User: The target is a bacterial SnoaL-like domain-containing protein: MTTTSPPTIDARLAALLDKQEISELLVRYMRAVDRGDVETARACYLPGATEDHGGVFTGTADDYIDSVAEALSHPKGVSSHVTTNILIELDGDRAQAESYVLAFARVRTPEGTVGDSLCGARLLDDLEKVDGRWGLRHRALRWDWNHDMERSEGWVYGLLTDPSNLVKSKKFPDDLVYRSFGENA
The starting binder is a nanobody: EVQLVESGGGLVQPGGSLRLSCAASGFKFKYSNMYWVRQAPGKGLEWVSEISQFGGDTKYPDSVKGRFTISRDNAKNTLYLQMNSLRPEDTAVYYCAKINIFVEDDDDDYRGQGTLVTVSS

A model of the two together, with the target as the first chain:
């Protein structure tokens, strides 16, 4: 086994900053998706980037975003994408990332049945740093598992509060997350 | 305004074939999943076919699988249903539909006026 010189502190800090920026890009994308912030989701992709959505869609990222824009931004839509287990390999201004996603969506069948769907999937991302900023060059989704469930709205077995009192999340731009600094709802 | 106009229905004998068409306007057709649903007399709506955006996956319930084929022409904004080996139980009003499955209610679902298919001797 050959040994190599350890990277300098400056090189380690640069790698840390790159990995932090990439990680925030990945989770910013999922907030944008869940809040229906279509243009922020699109902006996570570099110009000409491509999407392989694991059998659901293959093509340019712009076409992919256009294909889901109406569903993502619908004010009554309910979804939650939890990104975790992010593992990043850097190679200069290129990177590869693996992340896991728990993807919840409330769905209605064409016959009118309402249910909830939970999918487990992995995202395998190619990224590039262009003009000092990281972006997605290619995103590939791979499905691991799925649970389709009957809708249940018990809110902790009725113990939390009257459901009419719940202050629910909103879509872009009205959600509380988009407030100015120092401003409270 | 979303508009869906079905055509191609009529009277056909058992074992016959029909091809339905749906002219779509007022939305980005190629970015929409499209559906055929039907309503037999005195019955509720029954899903009979789905085609994904860009002409990808097609899906059918067992009652029509192997006999019906959904297709789309994104350049003409037109949805098709080829119905073969028709049976009397296929008698229904057939609707072309744009359905948003990620919303709990049907306020944003669109269907045309429908086209009647009657399968009888």
């Amino acid at each position: 086994m050959t040994t190599t010189s350890p990277p300098t502190i400056d090189a380690r800090l640069a790698a840390l900053l790159d990995k932090q920026e990439i990680s925030e890009l990945l989770v910013r994308y999922m907030r944008a998706v869940d809040r229906g912030d279509v243009e922020t989701a699109r902006a996570c992709y570099l110009p000409g980037a491509t999407e392989d959505h694991g059998g659901v869609f293959t093509g340019t990222a712009d076409d992919y975003i256009d294909s889901v824009a109406e569903a993502l931004s619908h004010p009554k839509g309910v979804s939650s994408h939890v990104t975790t287990n992010i593992l990043i390999e850097l190679d200069g201004d290129r990177a590869q990332a693996e992340s896991y996603v728990l993807a919840f969506a409330r769905v209605r069948t064409p016959e009118g049945t309402v249910g909830d769907s939970l999918c487990g999937a992995r995202l395998l991302d190619d990224l590039e740093k262009v003009d000092g900023r990281w972006g997605l060059r290619h995103r590939a989704l791979r499905w691991d598992w799925n649970h389709d469930m009957e809708r249940s709205e018990g809110w902790v077995y009725g113990l939390l509060t009257d459901p009419s009192n719940l202050v629910k999340s909103k879509k872009f731009p009205d959600d509380l997350v988009y407030r100015s600094f120092g401003e409270n709802a | 305004e979303v508009q869906l106009v079905e055509s191609g229905g009529g009277l056909v004998q058992p074992g016959g074939s029909l091809r339905l068409s749906c002219a779509a306007s007022g939305f980005k057709f190629k970015y929409s999943n499209m559906y055929w649903v039907r309503q037999a007399p005195g019955k509720g709506l029954e899903w009979v076919s789905e085609i994904s955006q860009f002409g990808g996956d097609t899906k059918y319930p067992d009652s029509v699988k192997g006999r019906f084929t959904i297709s789309r022409d994104n350049a003409k904004n037109t949805l098709y249903l080829q119905m073969n080996s028709l049976r009397p139980e296929d008698t229904a009003v057939y609707y072309c539909a744009k359905i948003n499955i990620f919303v709990e209610d049907d306020d944003d679902d669109y269907r045309g006026q429908g086209t009647l298919v009657t399968v009888s001797s």
Where do they meet?

Advisor: The site takes in the target's strand residues Val56 and Phe57, a helix around Ser67, a loop bearing His74 and Lys76, and the stretch from Ala105 to Glu111. Numbering is sequential along each chain, with no antibody scheme. All structures and outcomes here come from prediction, not from binding measurements.

User: What do the binder replacements F54H, N100L and D107F do together?

Advisor: They are predicted to be harmful. Originally, Phe54 rests against target Phe57 and Ser67, Asn100 has a backbone hydrogen bond with target Arg108, and Asp107 pairs with target Lys76. The variant cannot be placed reliably, so the cause is unclear. The start remains the working design.

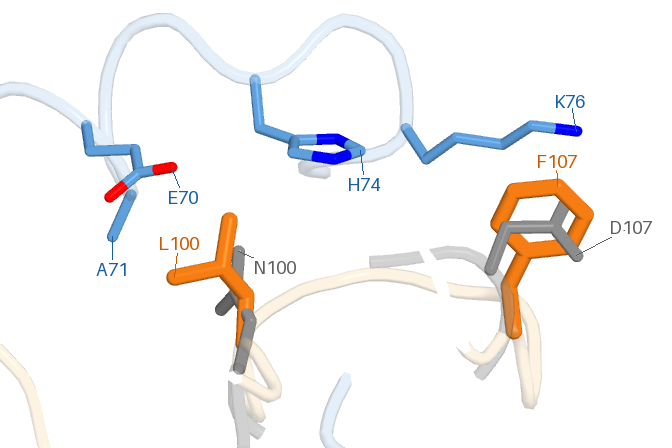
N100L and D107F near target Glu70, Ala71, His74 and Lys76, with old side chains gray, new ones orange and target residues blue. Each close-up shows one of several predicted models, with close polar atoms joined by dashes; a bond that most other predictions lack is treated as absent in the text.

User: How about F54W, I101P and D106P?

Advisor: This set is predicted to be harmless, without benefit, and is not kept. Trp54 adds contact with target Val56, Pro101 preserves a backbone hydrogen bond to target Arg108, and position 106 stays peripheral. Binder Asp108 takes over the salt bridge to target Lys76, while contacts lost from binder Ile99 and Asp105 may offset any gain.

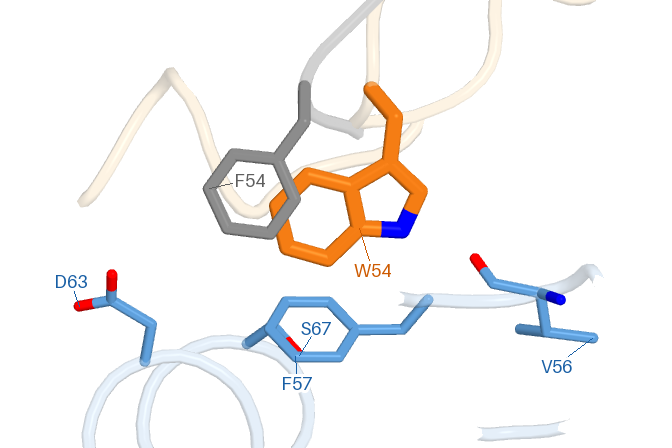
F54W beside target Val56, Phe57, Asp63 and Ser67.

User: And Q53K with I99R?

Advisor: The pair is predicted to be helpful and enters the working design. Like the glutamine before it, Lys53 hydrogen-bonds to target Ser67, now through that residue's backbone. Where Ile99 leans on target Pro110, Arg99 bonds to its backbone. These bonds may outweigh the nearby positive charge of target Arg108, though neither replacement can be credited alone.

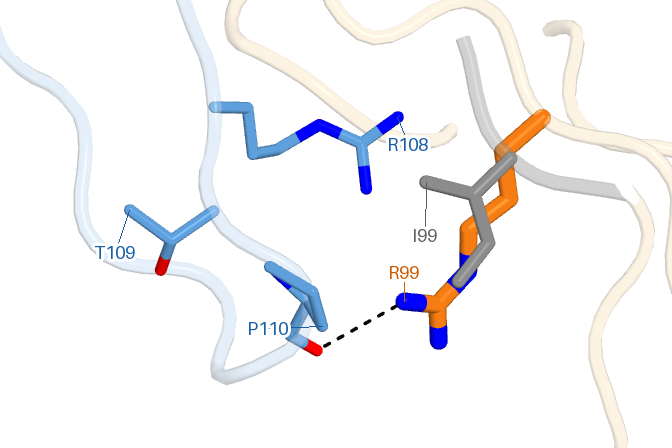
I99R beside target Arg108, Thr109 and Pro110.

User: What does G55L do?

Advisor: It is predicted to be helpful and is carried forward. The binder's glycine has no stable contact, whereas leucine grazes the target's own Gly55, and binder Lys53 packs less against target Ser67. That explains little, though leucine might restrain the CDR2 loop.

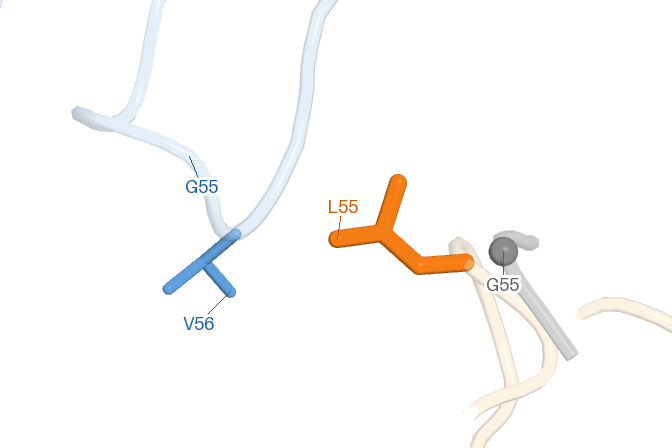
G55L near target Gly55 and Val56.

User: What about R99P?

Advisor: The prediction is that it is very harmful, so Arg99 stays. No dependable pose emerges. Proline cannot donate arginine's hydrogen bond to target Pro110, and its ring may distort the base of CDR3.

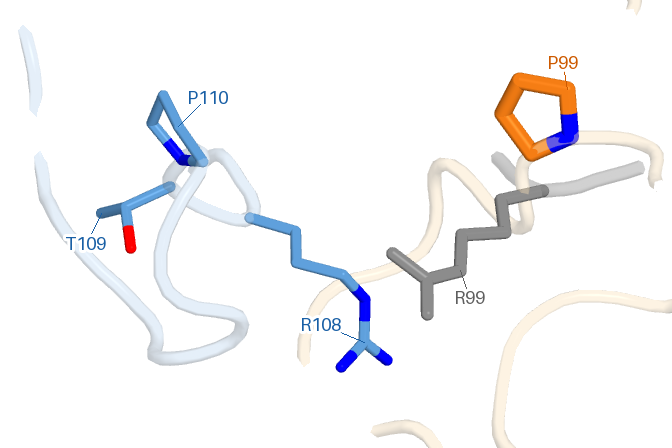
R99P with target Arg108, Thr109 and Pro110.

User: How do K28D and Y31G fare?

Advisor: They are predicted to be harmful and are dropped. Either residue at 28 only brushes target Asp66. Tyr31 hydrogen-bonds to target Asp63 and lies against Asp66 and Ser67 on the same helix, which glycine hardly reaches. Lost contact or added negative charge near these aspartates could be responsible.

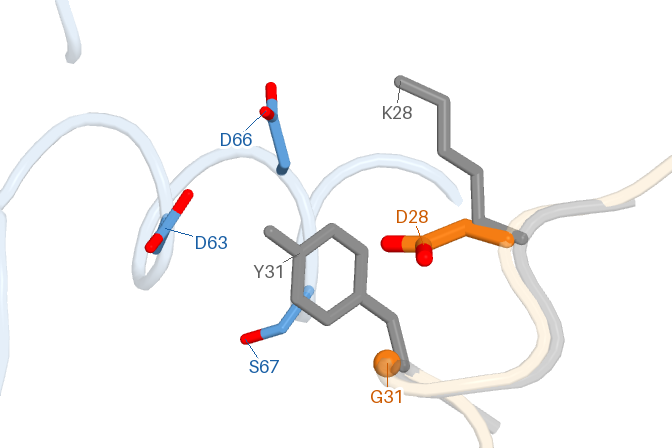
Y31G and K28D near target Asp63, Asp66 and Ser67.

User: And Y31N alone?

Advisor: This one is predicted to be harmless but no better, so Tyr31 remains. Asparagine keeps contact with target Ser67 and trades the bond to target Asp63 for one to the backbone of target Asp66. A small polar residue apparently can stand in for the ring.

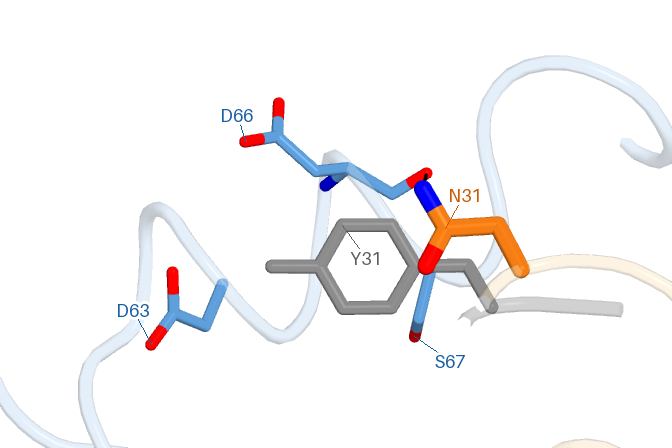
Y31N beside target Asp63, Asp66 and Ser67.

User: What happens with F54W and R99E?

Advisor: This variant is predicted to be very harmful and is discarded. It has no reliable placement to compare with the packing of Phe54 or the bond from Arg99 to target Pro110. Since Trp54 is tolerated in an earlier variant, suspicion falls on Glu99, whose side chain cannot donate that bond and adds charge to an already acidic CDR3.

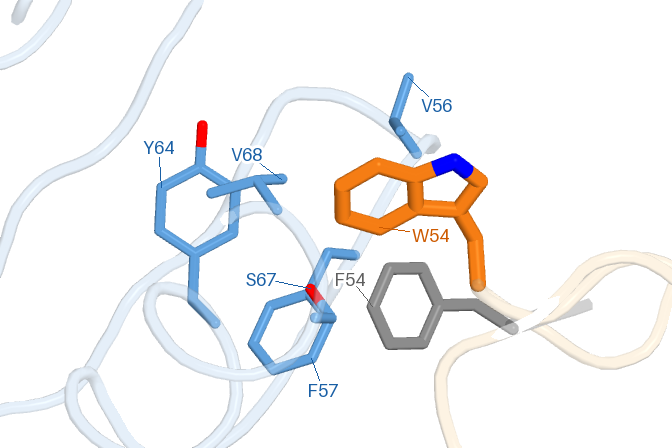
F54W with target Val56, Phe57, Tyr64, Ser67 and Val68.

User: What about F54L with D105G?

Advisor: Together they are predicted to be very harmful, and neither is kept. Leu54 still meets target Phe57 and Ser67 but loses target Val56. Gly105 retains the backbone bond with target Arg108 but gives up the salt bridge to target Lys76. Either loss could matter.

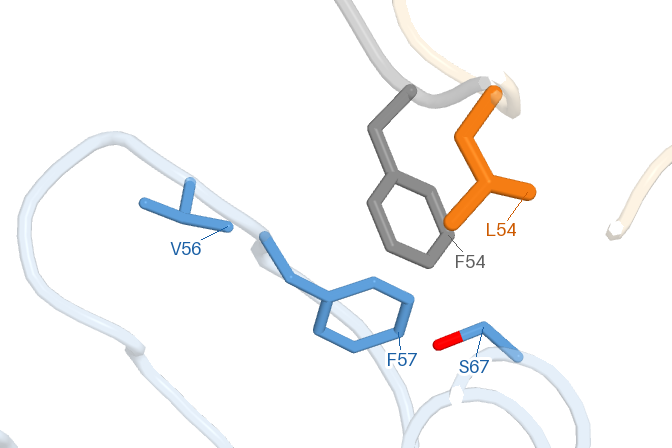
F54L beside target Val56, Phe57 and Ser67.

User: How does a variant with E50T, F54W and D107K do?

Advisor: It is predicted to be helpful and becomes the working design. Trp54 keeps target Val56 and Phe57 and shifts from Ser67 to Tyr64 and Val68 on the target helix, plausibly covering more hydrophobic surface. Position 50 still just grazes target Pro110. Lys107 forfeits the salt bridge to target Lys76, but binder Asp108 picks it up. The three contributions cannot be separated.

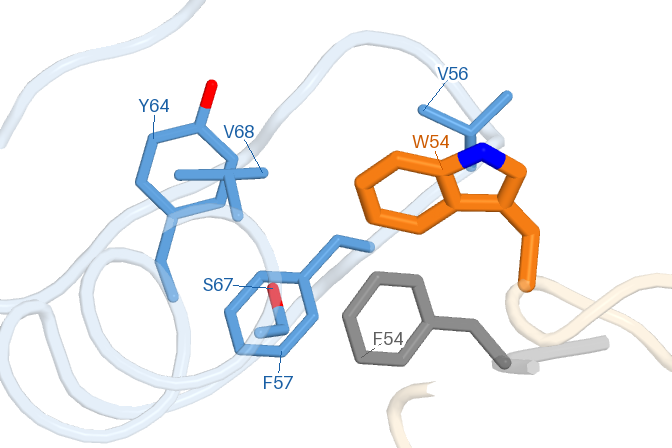
F54W among target Val56, Phe57, Tyr64, Ser67 and Val68.

User: And W54F, R99P and D106P?

Advisor: These are predicted to be very harmful and are set aside. Phe54 falls short of target Tyr64 and Val68, Pro99 loses the bond to target Pro110, and hydrogen bonds from binder Asp105 and Asp108 disappear. New contacts, including Pro106 against target Arg108 and binder Lys28 pairing with target Asp66, seem not to compensate. Its earlier result makes R99P the main suspect.

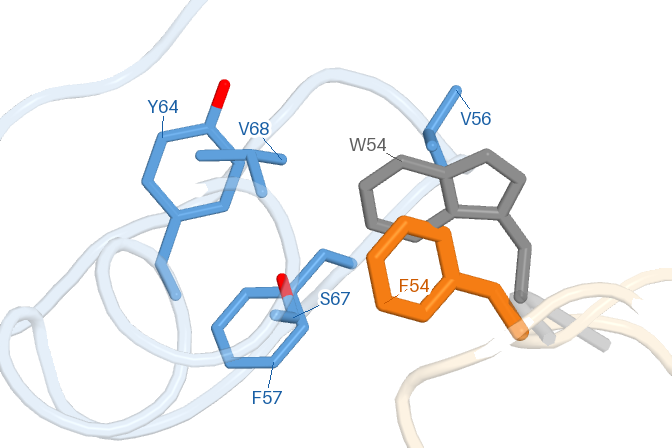
W54F with target Val56, Phe57, Tyr64, Ser67 and Val68.

User: What does F102E do?

Advisor: By itself it is predicted to be very harmful, so Phe102 stays. The ring covers target Ala71, Ala105 and Val107, while glutamate reaches only Ala71. A carboxylate is probably costly to bury against this nonpolar patch.

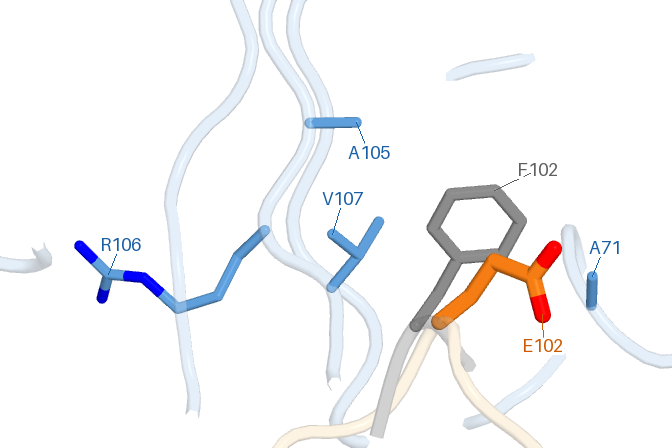
F102E beside target Ala71, Ala105, Arg106 and Val107.

User: How about Y35A with D109Y?

Advisor: The combination is predicted to be very harmful and is not adopted. Ala35 loses a glancing contact with target Pro110, and Tyr109 loses the salt bridge to target Arg108. Binder Asp105 and Asp108 also stop pairing with target Lys76, suggesting a wider disturbance of CDR3 that either replacement could cause.

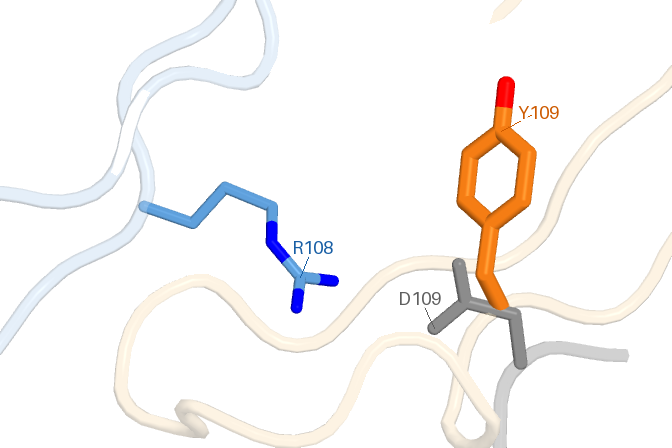
D109Y near target Arg108.

User: And N33D?

Advisor: It is predicted to be harmless, with no advantage, and Asn33 stays. Neither side chain has a lasting contact with the target, which fits that result.

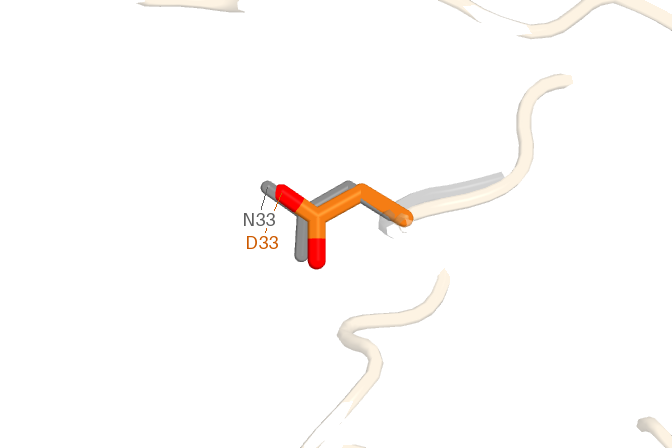
N33D, with no target residue close enough to draw.

User: What do K28T and Y31N do together?

Advisor: They are predicted to be helpful, and both join the working design. Thr28 gives up a faint contact with target Asp66. Asn31 again exchanges tyrosine's bond to target Asp63 for one to the Asp66 backbone, and binder Leu55 now settles against target Val56. Y31N alone is neutral in an earlier background, so the gain may involve Thr28 or the intervening changes.

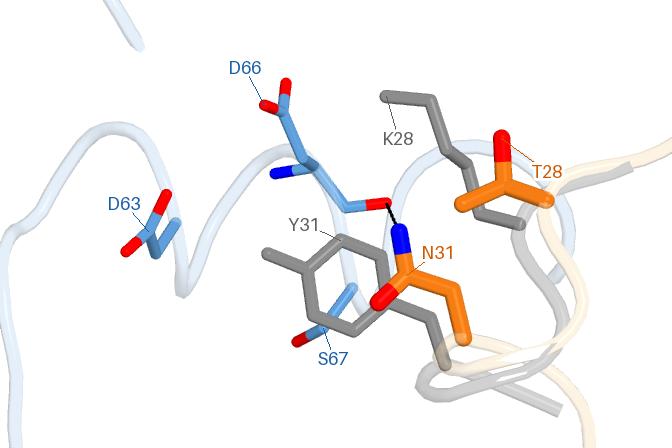
Y31N and K28T near target Asp63, Asp66 and Ser67.

User: What about N31Y, L55G and R99I?

Advisor: Restoring these starting residues is predicted to be very harmful, so the working design stands. Tyr31 touches target Asp66 and Ser67 without a hydrogen bond, Gly55 loses target Val56, and Ile99 lacks the bond to target Pro110. Binder Asp108 also loses its salt bridge to target Lys76. The damage may be shared among the three.

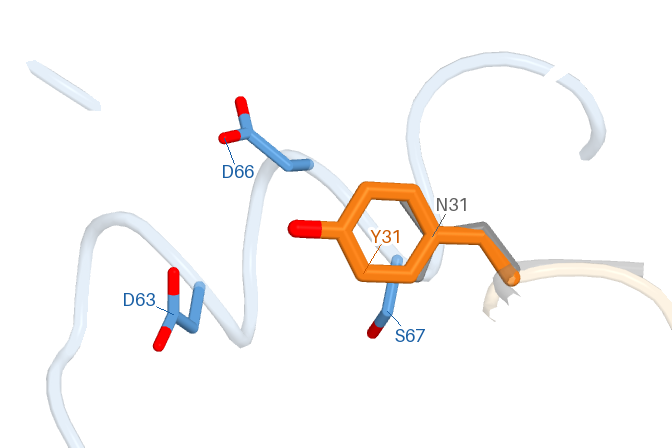
N31Y beside target Asp63, Asp66 and Ser67.

User: Which design is best overall?

Advisor: The one carrying K28T, Y31N, E50T, Q53K, F54W, G55L, I99R and D107K is predicted to be far better than the start, with a confidently modelled interface: EVQLVESGGGLVQPGGSLRLSCAASGFTFKNSNMYWVRQAPGKGLEWVSTISKWLGDTKYPDSVKGRFTISRDNAKNTLYLQMNSLRPEDTAVYYCAKRNIFVEDDKDDYRGQGTLVTVSS

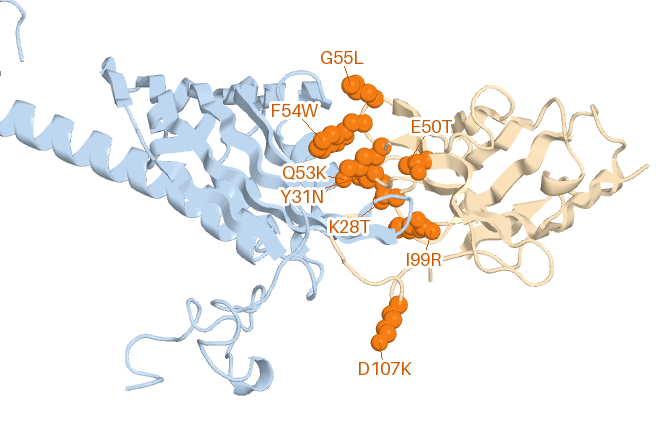
The whole final complex, with the target pale blue, the binder pale orange and side chains that differ from the start as orange spheres.

User: What does this target want from a binder?

Advisor: The predictions favor aromatic side chains on two nonpolar patches: binder Phe102 over target Ala71, Ala105 and Val107, and binder Trp54 over target Val56, Phe57, Tyr64 and Val68, with binder Leu55 alongside.

They also favor complementary charges in CDR3. Binder Glu104 pairs with target Arg151, Asp105 and Asp108 with target Lys76, Asp109 with target Arg108, and Lys98 with target Glu70. The hydrogen-bond donors Asn31, Lys53 and Arg99 on the binder reach the target's backbone, while the CDR3 backbone engages target Arg108.

The predictions argue against proline at binder position 99 and glutamate at 102. Less certainly, because the evidence comes from combined replacements, they disfavor glutamate at 99, glycine at 31, smaller residues at 54, and removing the acids at 105 or 109.